# Nanobody variants against a Listeria MmcQ/YjbR family DNA-binding protein

Target, the Listeria MmcQ/YjbR family protein: MNKYPAIHKAALQLKGTKHDYKAEWAADRYFVGKKMFAILGTNKEGRNILTVKVEPSQGEILRIENPAIIPGYHMNKSHWVSVLLDEEQNEEFLAKLLAHSYEQVLQKLPKYRREEIGDM

Starting nanobody (numbered sequentially, not by an antibody scheme): QVQLVESGGGLVQAGGSLRLSCAASGFAVSSYAMAWYRQAPGKQRELVAAITSKGRLVYADFVKGRFTISRGNAKNTVYLQMNSLSVEDTAVYYCATAMINSRGLLKVYWGQGTQVTVSS

Predicted complex (target, then binder):
């Protein structure tokens, strides 16, 4: 089990979420409709990060306001942000970011896929 | 209801100055990052300047010391003082903020924009 059970639980509570662990990244990954919406792992300095999907202006303003939020590690920098978990520990905020990322990914799935997930 | 209303745009000769205002309602401008973006015809919307809830200032590289963002908390208004304007500054200028709404979704709120036109 990872170091962040509240994040893990919050991600798995989102309907249709699948989880795996990628050993090469030492990271827990969370998927909806076979698309990744969150990664819980470490950056190259060994800091624990939660990486989530955002729209470019959302990510830009978040990073401006909160120094714990940096451009997404190993991901498209305009559509992903990484949260330094030793500097941002508010579980409600993190759960909201997870839910937001999930919705961003869900909305871009084909309609039939979104309906399958909604029926779960 | 969150609302942002820009004003202060207009026609100005190159080398001139304008002061843009963004009047906010539904929240305190001191509590969130406030940003100015601009969009020229045929171009993508781009960050111009931002002020964080803690008062930290951010400027795009193209500003080159010509613009100053500030916040008037008593009037719940954010300002952009623009000096030494050039034709390349011609654009619609938008005020923006980001917050997590009551449903947990990250949302960027935009004003309607104010036109700045710089003539040579």
């Amino acid at each position: 089990m990872n170091k962040y059970p509240a994040i893990h639980k919050a991600a798995l509570q989102l309907k249709g979420t699948k989880h795996d662990y990628k050993a090469e990244w030492a990271a827990d990954r969370y998927f909806v409709g076979k698309k990744m919406f969150a990664i819980l792992g470490t950056n190259k300095e060994g800091r624990n990060i939660l990486t989530v999907k955002v729209e470019p202006s959302q990510g830009e303003i978040l990073r401006i306001e909160n120094p714990a939020i940096i451009p997404g590690y190993h991901m498209n920098k305009s559509h992903w942000v990484s949260v330094l978990l030793d500097e941002e520990q508010n579980e409600e905020f993190l759960a909201k970011l997870l839910a937001h990322s999930y919705e961003q990914v869900l909305q871009k799935l084909p309609k039939y896929r979104r309906e399958e997930i909604g029926d779960m | 209801q969150v609302q942002l209303v820009e004003s202060g745009g207009g026609l100005v000769q190159a080398g001139g100055s304008l002061r843009l205002s963004c009047a906010a309602s539904g929240f305190a401008v001191s509590s969130y990052a406030m940003a100015w973006y601009r969009q020229a015809p045929g171009k993508q919307r781009e960050l111009v300047a931002a002020i964080t809830s803690k008062g930290r200032l951010v400027y795009a590289d193209f500003v080159k010391g010509r613009f100053t963002i500030s916040r008037g908390n008593a009037k719940n208004t954010v300002y952009l003082q623009m000096n030494s304007l050039s034709v390349e500054d011609t654009a619609v200028y938008y005020c923006a903020t980001a917050m997590i709404n009551s449903r947990g979704l990250l949302k960027v709120y935009w004003g309607q924009g104010t036109q700045v036109t710089v003539s040579s």

All structures and outcomes came from comparing computed models, and none was measured.

## T to K at position 52

The binder's T52, in CDR2, lay against target I64 and E65 and was changed to K. Predicted binding to the target after this mutation was reduced. K52 still touched I64 but no longer E65, and binder V108 lost contact with target I61. The long side chain probably fitted poorly, despite a charge complementary to E65.

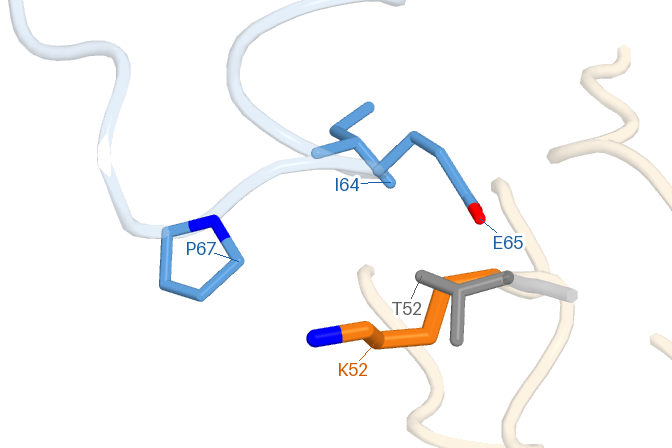
T to K at position 52, with the old side chain gray, the new one orange and target I64, E65 and P67 blue. The close-ups each come from a single predicted structure, whose polar contacts are dashed; the text goes by what most predictions agree on, which may be fewer bonds.

## L to Q at position 106

In CDR3, L106 rested on target Q58, L62 and H100, with backbone hydrogen bonds to Q58 and H100. When Q was introduced here, predicted binding improved, and the variant replaced the starting design as the reference. Q106 kept only the bond to Q58, but binder L105 gained contact with target Q58 and L62, and the backbone of binder N101 bonded to target K96. A rearranged loop may have more than repaid the lost packing.

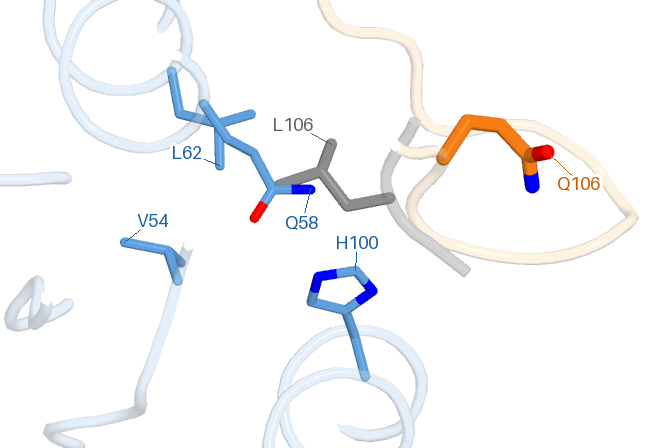
L to Q at position 106, with target V54, Q58, L62 and H100.

## A to I at position 28, V to T at 58, S to G at 102

Binder A28 (CDR1) had no steady target contact, V58 (CDR2) grazed target I64, and S102 (CDR3) grazed target K96. The mutant with I, T and G in their places was expected to bind less avidly than the reference. All three stayed peripheral, but binder L47 left target E60, and binder L105 lost its backbone bond to target H100. Glycine may have loosened CDR3, though its effect was not isolated.

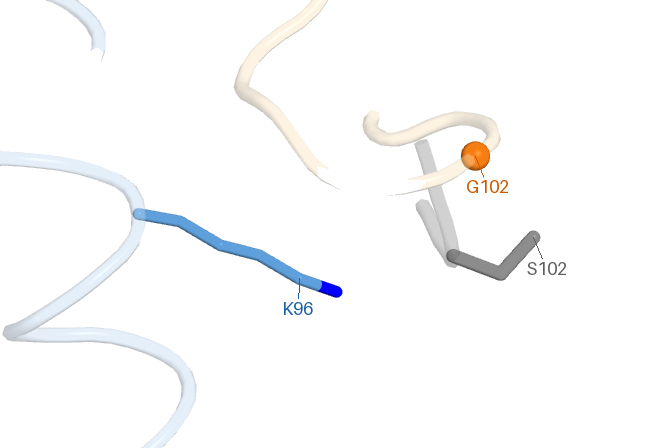
S to G at position 102, with target K96.

## I to F at position 100

I100, a CDR3 residue touching target F93 and K96, became F. Computed binding after this mutation was essentially unchanged, and the reference was kept. The ring also reached target L97, and the backbone bond to K96 passed from binder N101 to S102. The patch apparently had room for a ring without rewarding it.

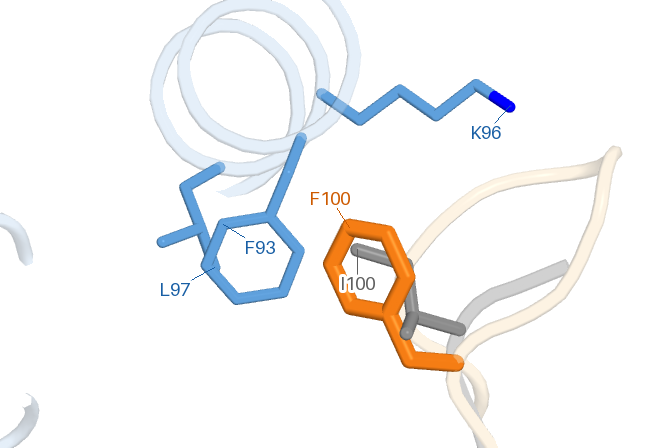
I to F at position 100, with target F93, K96 and L97.

## A to R at position 98, L to T at 105, V to R at 108

In CDR3, A98 touched target I61, L105 covered target Q58, L62 and H100, and V108 met target S57 and Q58. When R, T and R respectively were introduced, predicted binding was greatly weakened. No reliable pose emerged, so new contacts could not be read. Two long, charged side chains may have been hard to bury beside the target's I61.

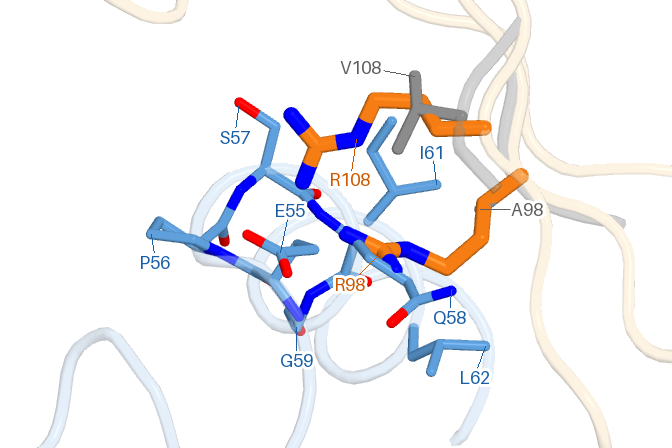
A to R at position 98 and V to R at 108, laid onto the reference pose near target S57, Q58, I61 and L62.

## I to L at position 100

Binder I100, against target F93 and K96, was changed to its isomer L. The mutant was expected to bind less avidly than the reference. L100 touched the same residues, but binder L105 lost its backbone bond to target H100. The different branching may have nudged the loop, suggesting that shape mattered as well as hydrophobicity.

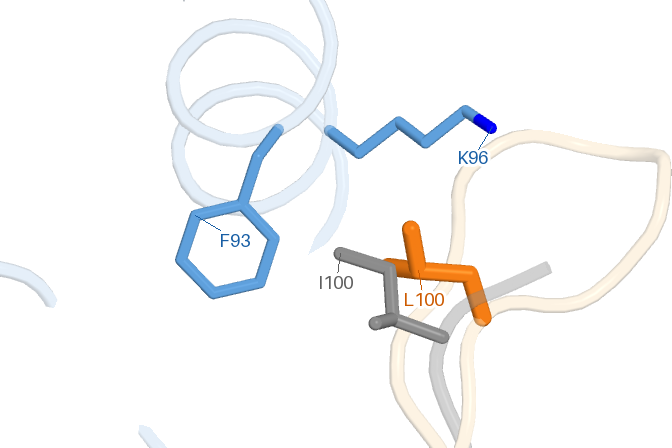
I to L at position 100, with target F93 and K96.

## I to F at position 100, Q to L at 106, K to E at 107

In CDR3, I100 touched target F93 and K96, Q106 made a backbone bond to target Q58, and K107 only brushed that residue. Predicted binding after their change to F, L and E was improved, and this variant became the reference.

F100 added target L97, L106 recovered its original contacts, and E107 had no steady partner. Binder L105 traded target Q58 and L62 for E103, and binder V108 regained target I61. Since F100 alone had been neutral and removing L106 had helped, the gain may have come from the combination or from the charge reversal at 107. The contacts did not settle which.

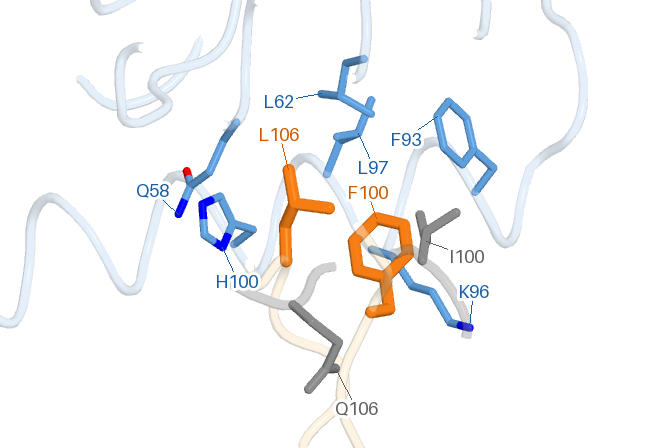
I to F at position 100 and Q to L at 106, with target Q58, L62, F93, K96, L97 and H100.

## T to W at position 52

Binder T52 sat against target I64 and E65. When W was introduced here, predicted binding was sharply weakened. The nanobody could not be placed with confidence, plausibly because the indole was too bulky for a site so close to the target helix.

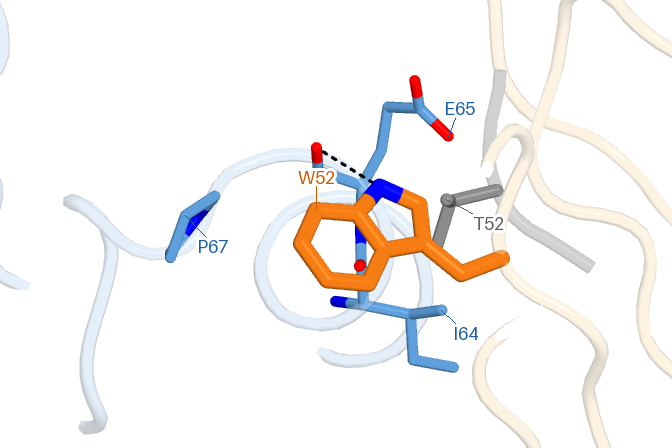
T to W at position 52, with target I64, E65 and P67.

## V to N at position 108

V108 in CDR3 contacted target S57, Q58 and I61. The V to N mutant was expected to bind far less avidly than the reference. N108 hydrogen-bonded to S57 and still touched Q58, but lost I61. The new bond probably could not offset the lost hydrophobic contact and the cost of stripping water from an amide.

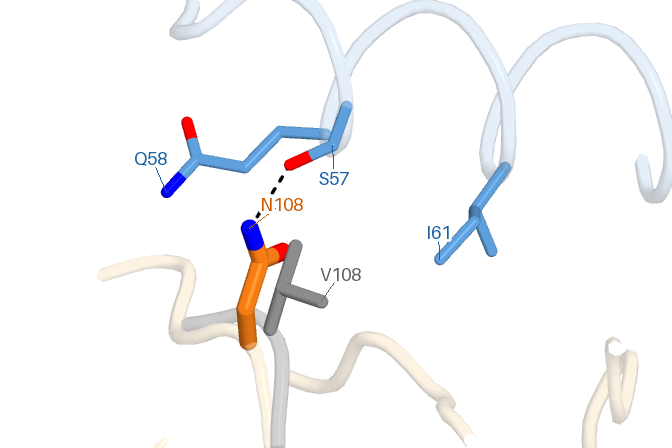
V to N at position 108, with target S57, Q58 and I61.

## A to R at position 33, A to L at 98, V to A at 108

Binder A33 (CDR1) touched target E65, A98 touched target I61, and V108 spanned target S57, Q58 and I61. Predicted binding after their change to R, L and A was greatly reduced. No trustworthy pose was found. Crowding at 33 or lost packing at 108 could have contributed, but the three effects could not be separated.

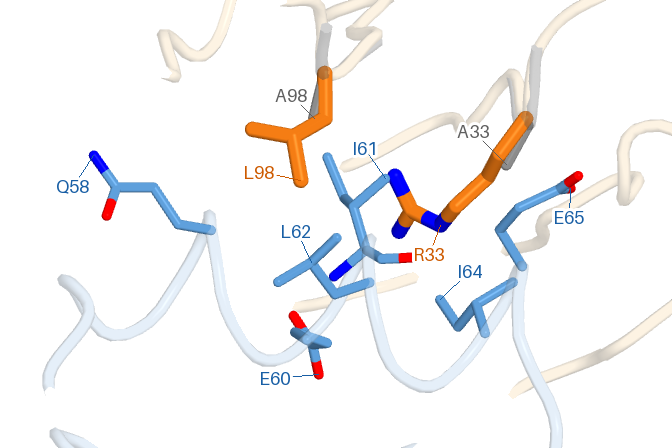
A to R at position 33 and A to L at 98, laid onto the reference pose near target Q58, I61, L62 and E65.

## L to P at position 57, A to L at 98, L to F at 105

Binder L57 (CDR2) made no lasting target contact, while in CDR3 A98 touched target I61 and L105 touched target E103. When P, L and F respectively were introduced, predicted binding improved, and the variant became the reference.

L98 spread across target Q58, I61 and L62, and F105 across target A99, H100 and E103. P57 stayed off the interface, and binder F100 lost target L97. The larger hydrophobic side chains probably covered the helices more fully, though none of the three mutations was tested alone.

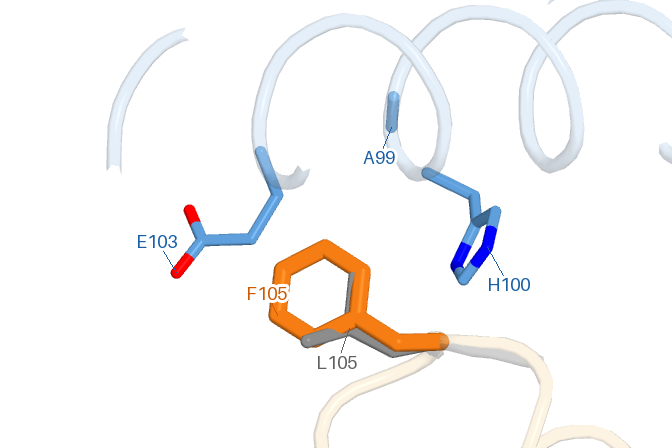
L to F at position 105, with target A99, H100 and E103.

## A to H at position 33, S to K at 53, F to I at 105

Binder A33 leaned on target E65, which S53 (CDR2) hydrogen-bonded through both backbone and side chain. Binder F105 covered target A99, H100 and E103. The mutant carrying H, K and I at these positions was expected to bind far less avidly than the reference. Its placement was too uncertain to assign contacts. Crowding around E65 and loss of the ring at 105 were both possible causes.

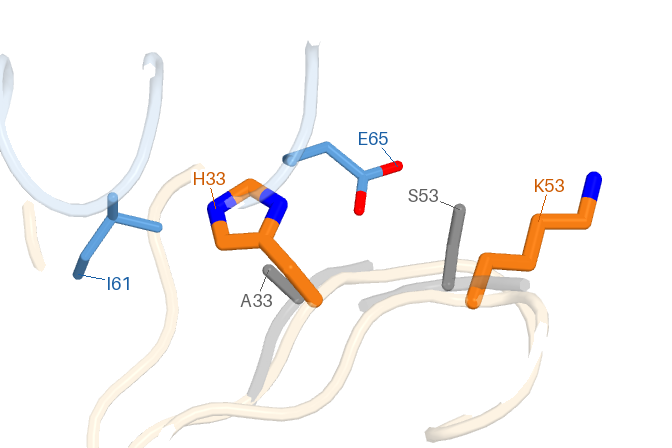
A to H at position 33 and S to K at 53, laid onto the reference pose near target I61 and E65.

## A to V at position 33, F to Y at 100, V to N at 108

Binder A33 touched target E65, F100 touched target F93 and K96, and V108 touched target S57, Q58 and I61. Modelled binding after their change to V, Y and N was reduced. V33 added I61, Y100 lost F93, and N108 exchanged its packing for hydrogen bonds to S57 and Q58. N108 was the likeliest cause, having been harmful alone.

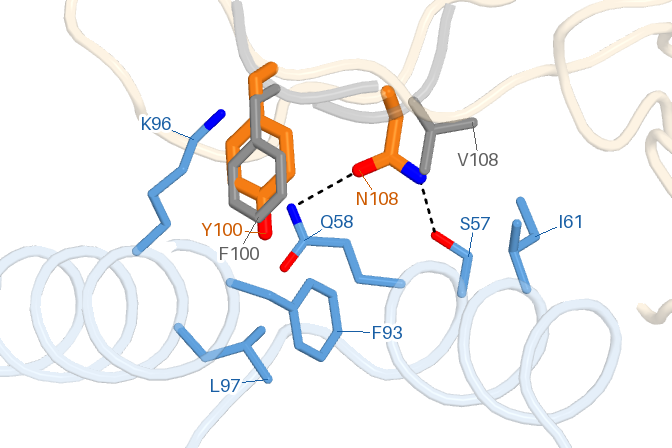
V to N at position 108 and F to Y at 100, with target S57, Q58, I61, F93 and K96.

## R to K at position 56

R56 in CDR2 hydrogen-bonded to the backbone of target I64. When K was introduced, predicted binding was left essentially unchanged, and R was retained. K56 made no steady contact, suggesting that the bond contributed little.

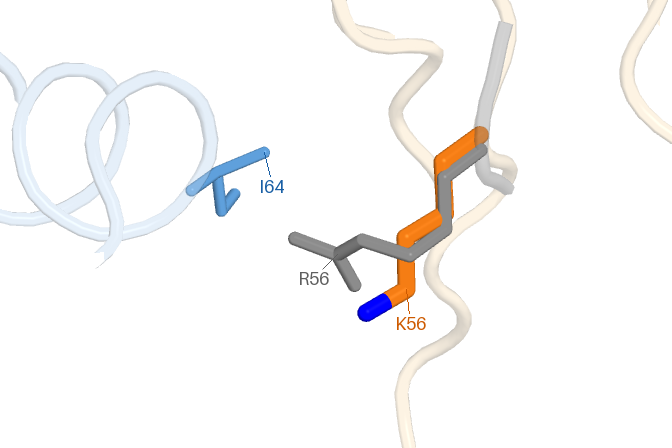
R to K at position 56, with target I64.

## S to H at position 53, F to E at 100, F to H at 105

Binder S53 bonded to target E65, F100 lay on target F93 and K96, and F105 lay on target A99, H100 and E103. The mutant with H, E and H in their places was expected to bind much less avidly than the reference. H53 kept the bonds to E65, E100 formed a salt bridge with K96 but left F93, and H105 only skimmed its patch. Binder L106 shifted from target Q58 to F93 and L97. Losing both hydrophobic rings probably outweighed the new ion pair.

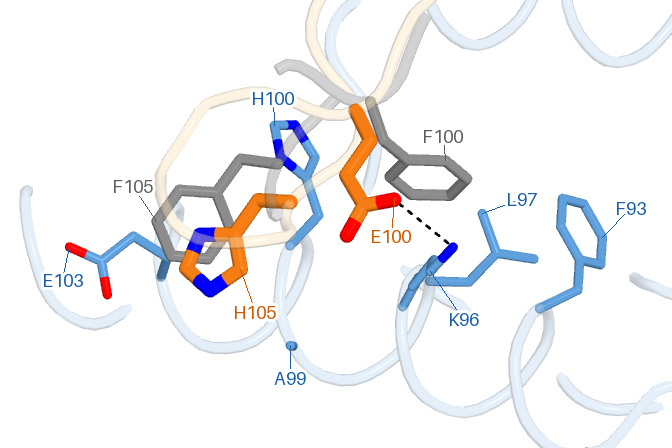
F to H at position 105 and F to E at 100, with target F93, K96, A99, H100 and E103.

## R to D at position 56

Binder R56, bonded to the backbone of target I64, became D. Predicted binding after this mutation was about the same, and the reference stood. D56 had no steady partner. Tolerance of a reversed charge suggested a largely solvent-exposed position.

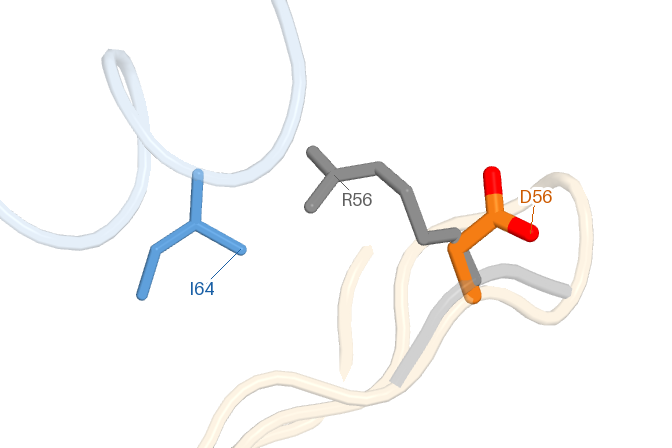
R to D at position 56, with target I64.

## T to N at position 52

Binder T52 contacted target I64 and E65. When N was introduced, computed binding was left essentially unchanged, so T stayed. N52 kept both contacts, the backbone of binder A33 gained a bond to E65, and binder R56 lost its bond to I64. Unlike K or W, N was apparently compact enough to fit.

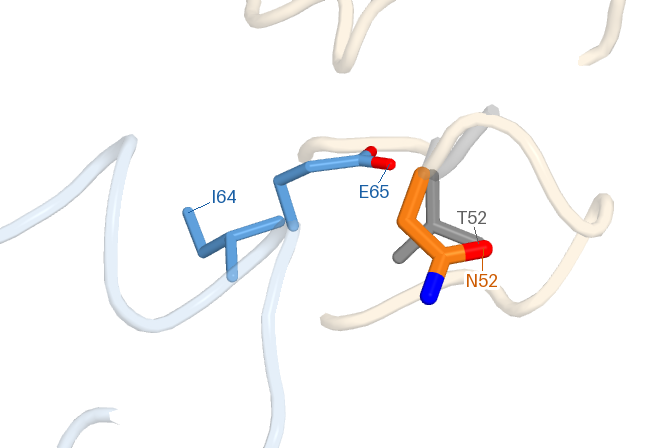
T to N at position 52, with target I64 and E65.

## F to W at position 100

Binder F100 rested on target F93 and K96. The F to W mutant was expected to bind much as the reference did and was not carried forward. W100 kept both contacts and added target L97, again suggesting that extra reach here brought little.

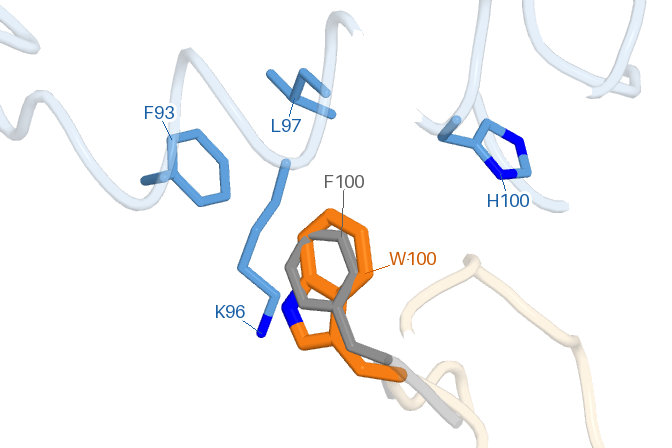
F to W at position 100, with target F93, K96, L97 and H100.

## S to R at position 53, F to N at 100, L to Y at 106

Binder S53 bonded to target E65, F100 touched target F93 and K96, and L106 lay against target Q58 and H100, with backbone bonds to both. Predicted binding after their change to R, N and Y was greatly reduced. R53 formed a salt bridge with E65, and N100 hydrogen-bonded to K96 but lost F93. Y106 kept the backbone bonds while its ring moved to F93 and K96, and binder L47 left target I64. The added polar contacts seemingly could not make up for disturbed packing.

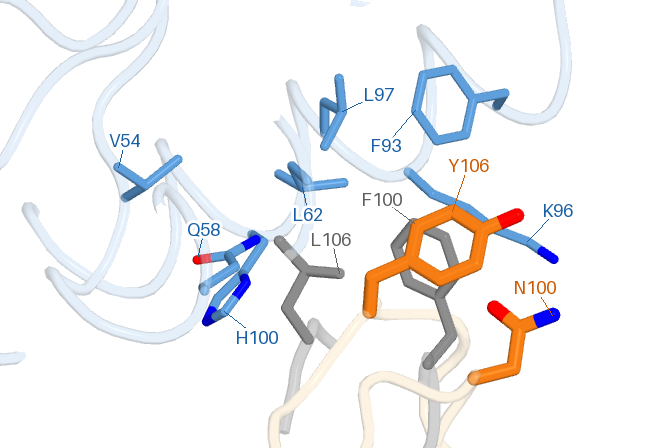
L to Y at position 106 and F to N at 100, with target Q58, L62, F93, K96 and H100.

## The final design and what the predictions favored

The best design carried L to P at position 57, A to L at 98, I to F at 100, L to F at 105 and K to E at 107. It was predicted to bind far better than the start, with a confidently modelled interface.

Final sequence: QVQLVESGGGLVQAGGSLRLSCAASGFAVSSYAMAWYRQAPGKQRELVAAITSKGRPVYADFVKGRFTISRGNAKNTVYLQMNSLSVEDTAVYYCATLMFNSRGFLEVYWGQGTQVTVSS

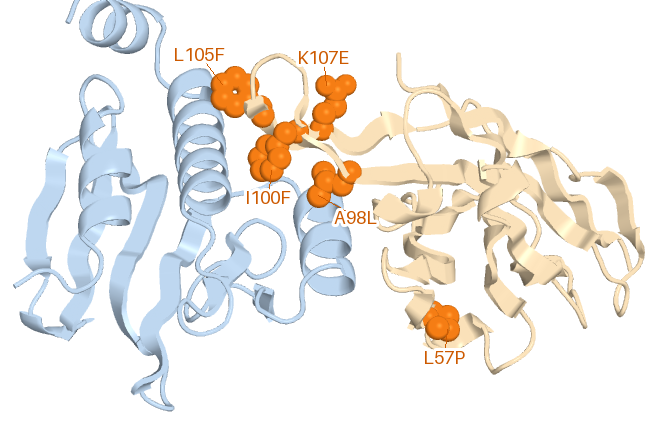
The whole final complex, with the target pale blue, the binder pale orange and side chains that differ from the start as orange spheres.

The predictions favored a hydrophobic CDR3 laid across the target's helices. Binder L98 and V108 shared target I61, F100 met target F93 and K96, and F105 covered target A99, H100 and E103, although L98 and F105 were only favored as part of a combination. Position 100 accepted I, F or W, while L did worse. Position 106 accepted L or Q, both keeping a backbone bond to target Q58.

Around this core, compact binder residues were preferred beside target I64 and E65: A at 33, T or N at 52, and a hydrogen-bonding S at 53. Framework Y37, L47 and W110 met target E60, I64 and S57 respectively, and binder R103 formed a salt bridge with target E103, but none of these was varied. Binder position 56 tolerated either charge.

The predictions disfavored long or bulky side chains at binder position 52 and a polar N at 108. They also disfavored combinations that placed large residues at 33 or 53, or polar ones at 98, 100 or 105, even where these brought a new hydrogen bond or salt bridge.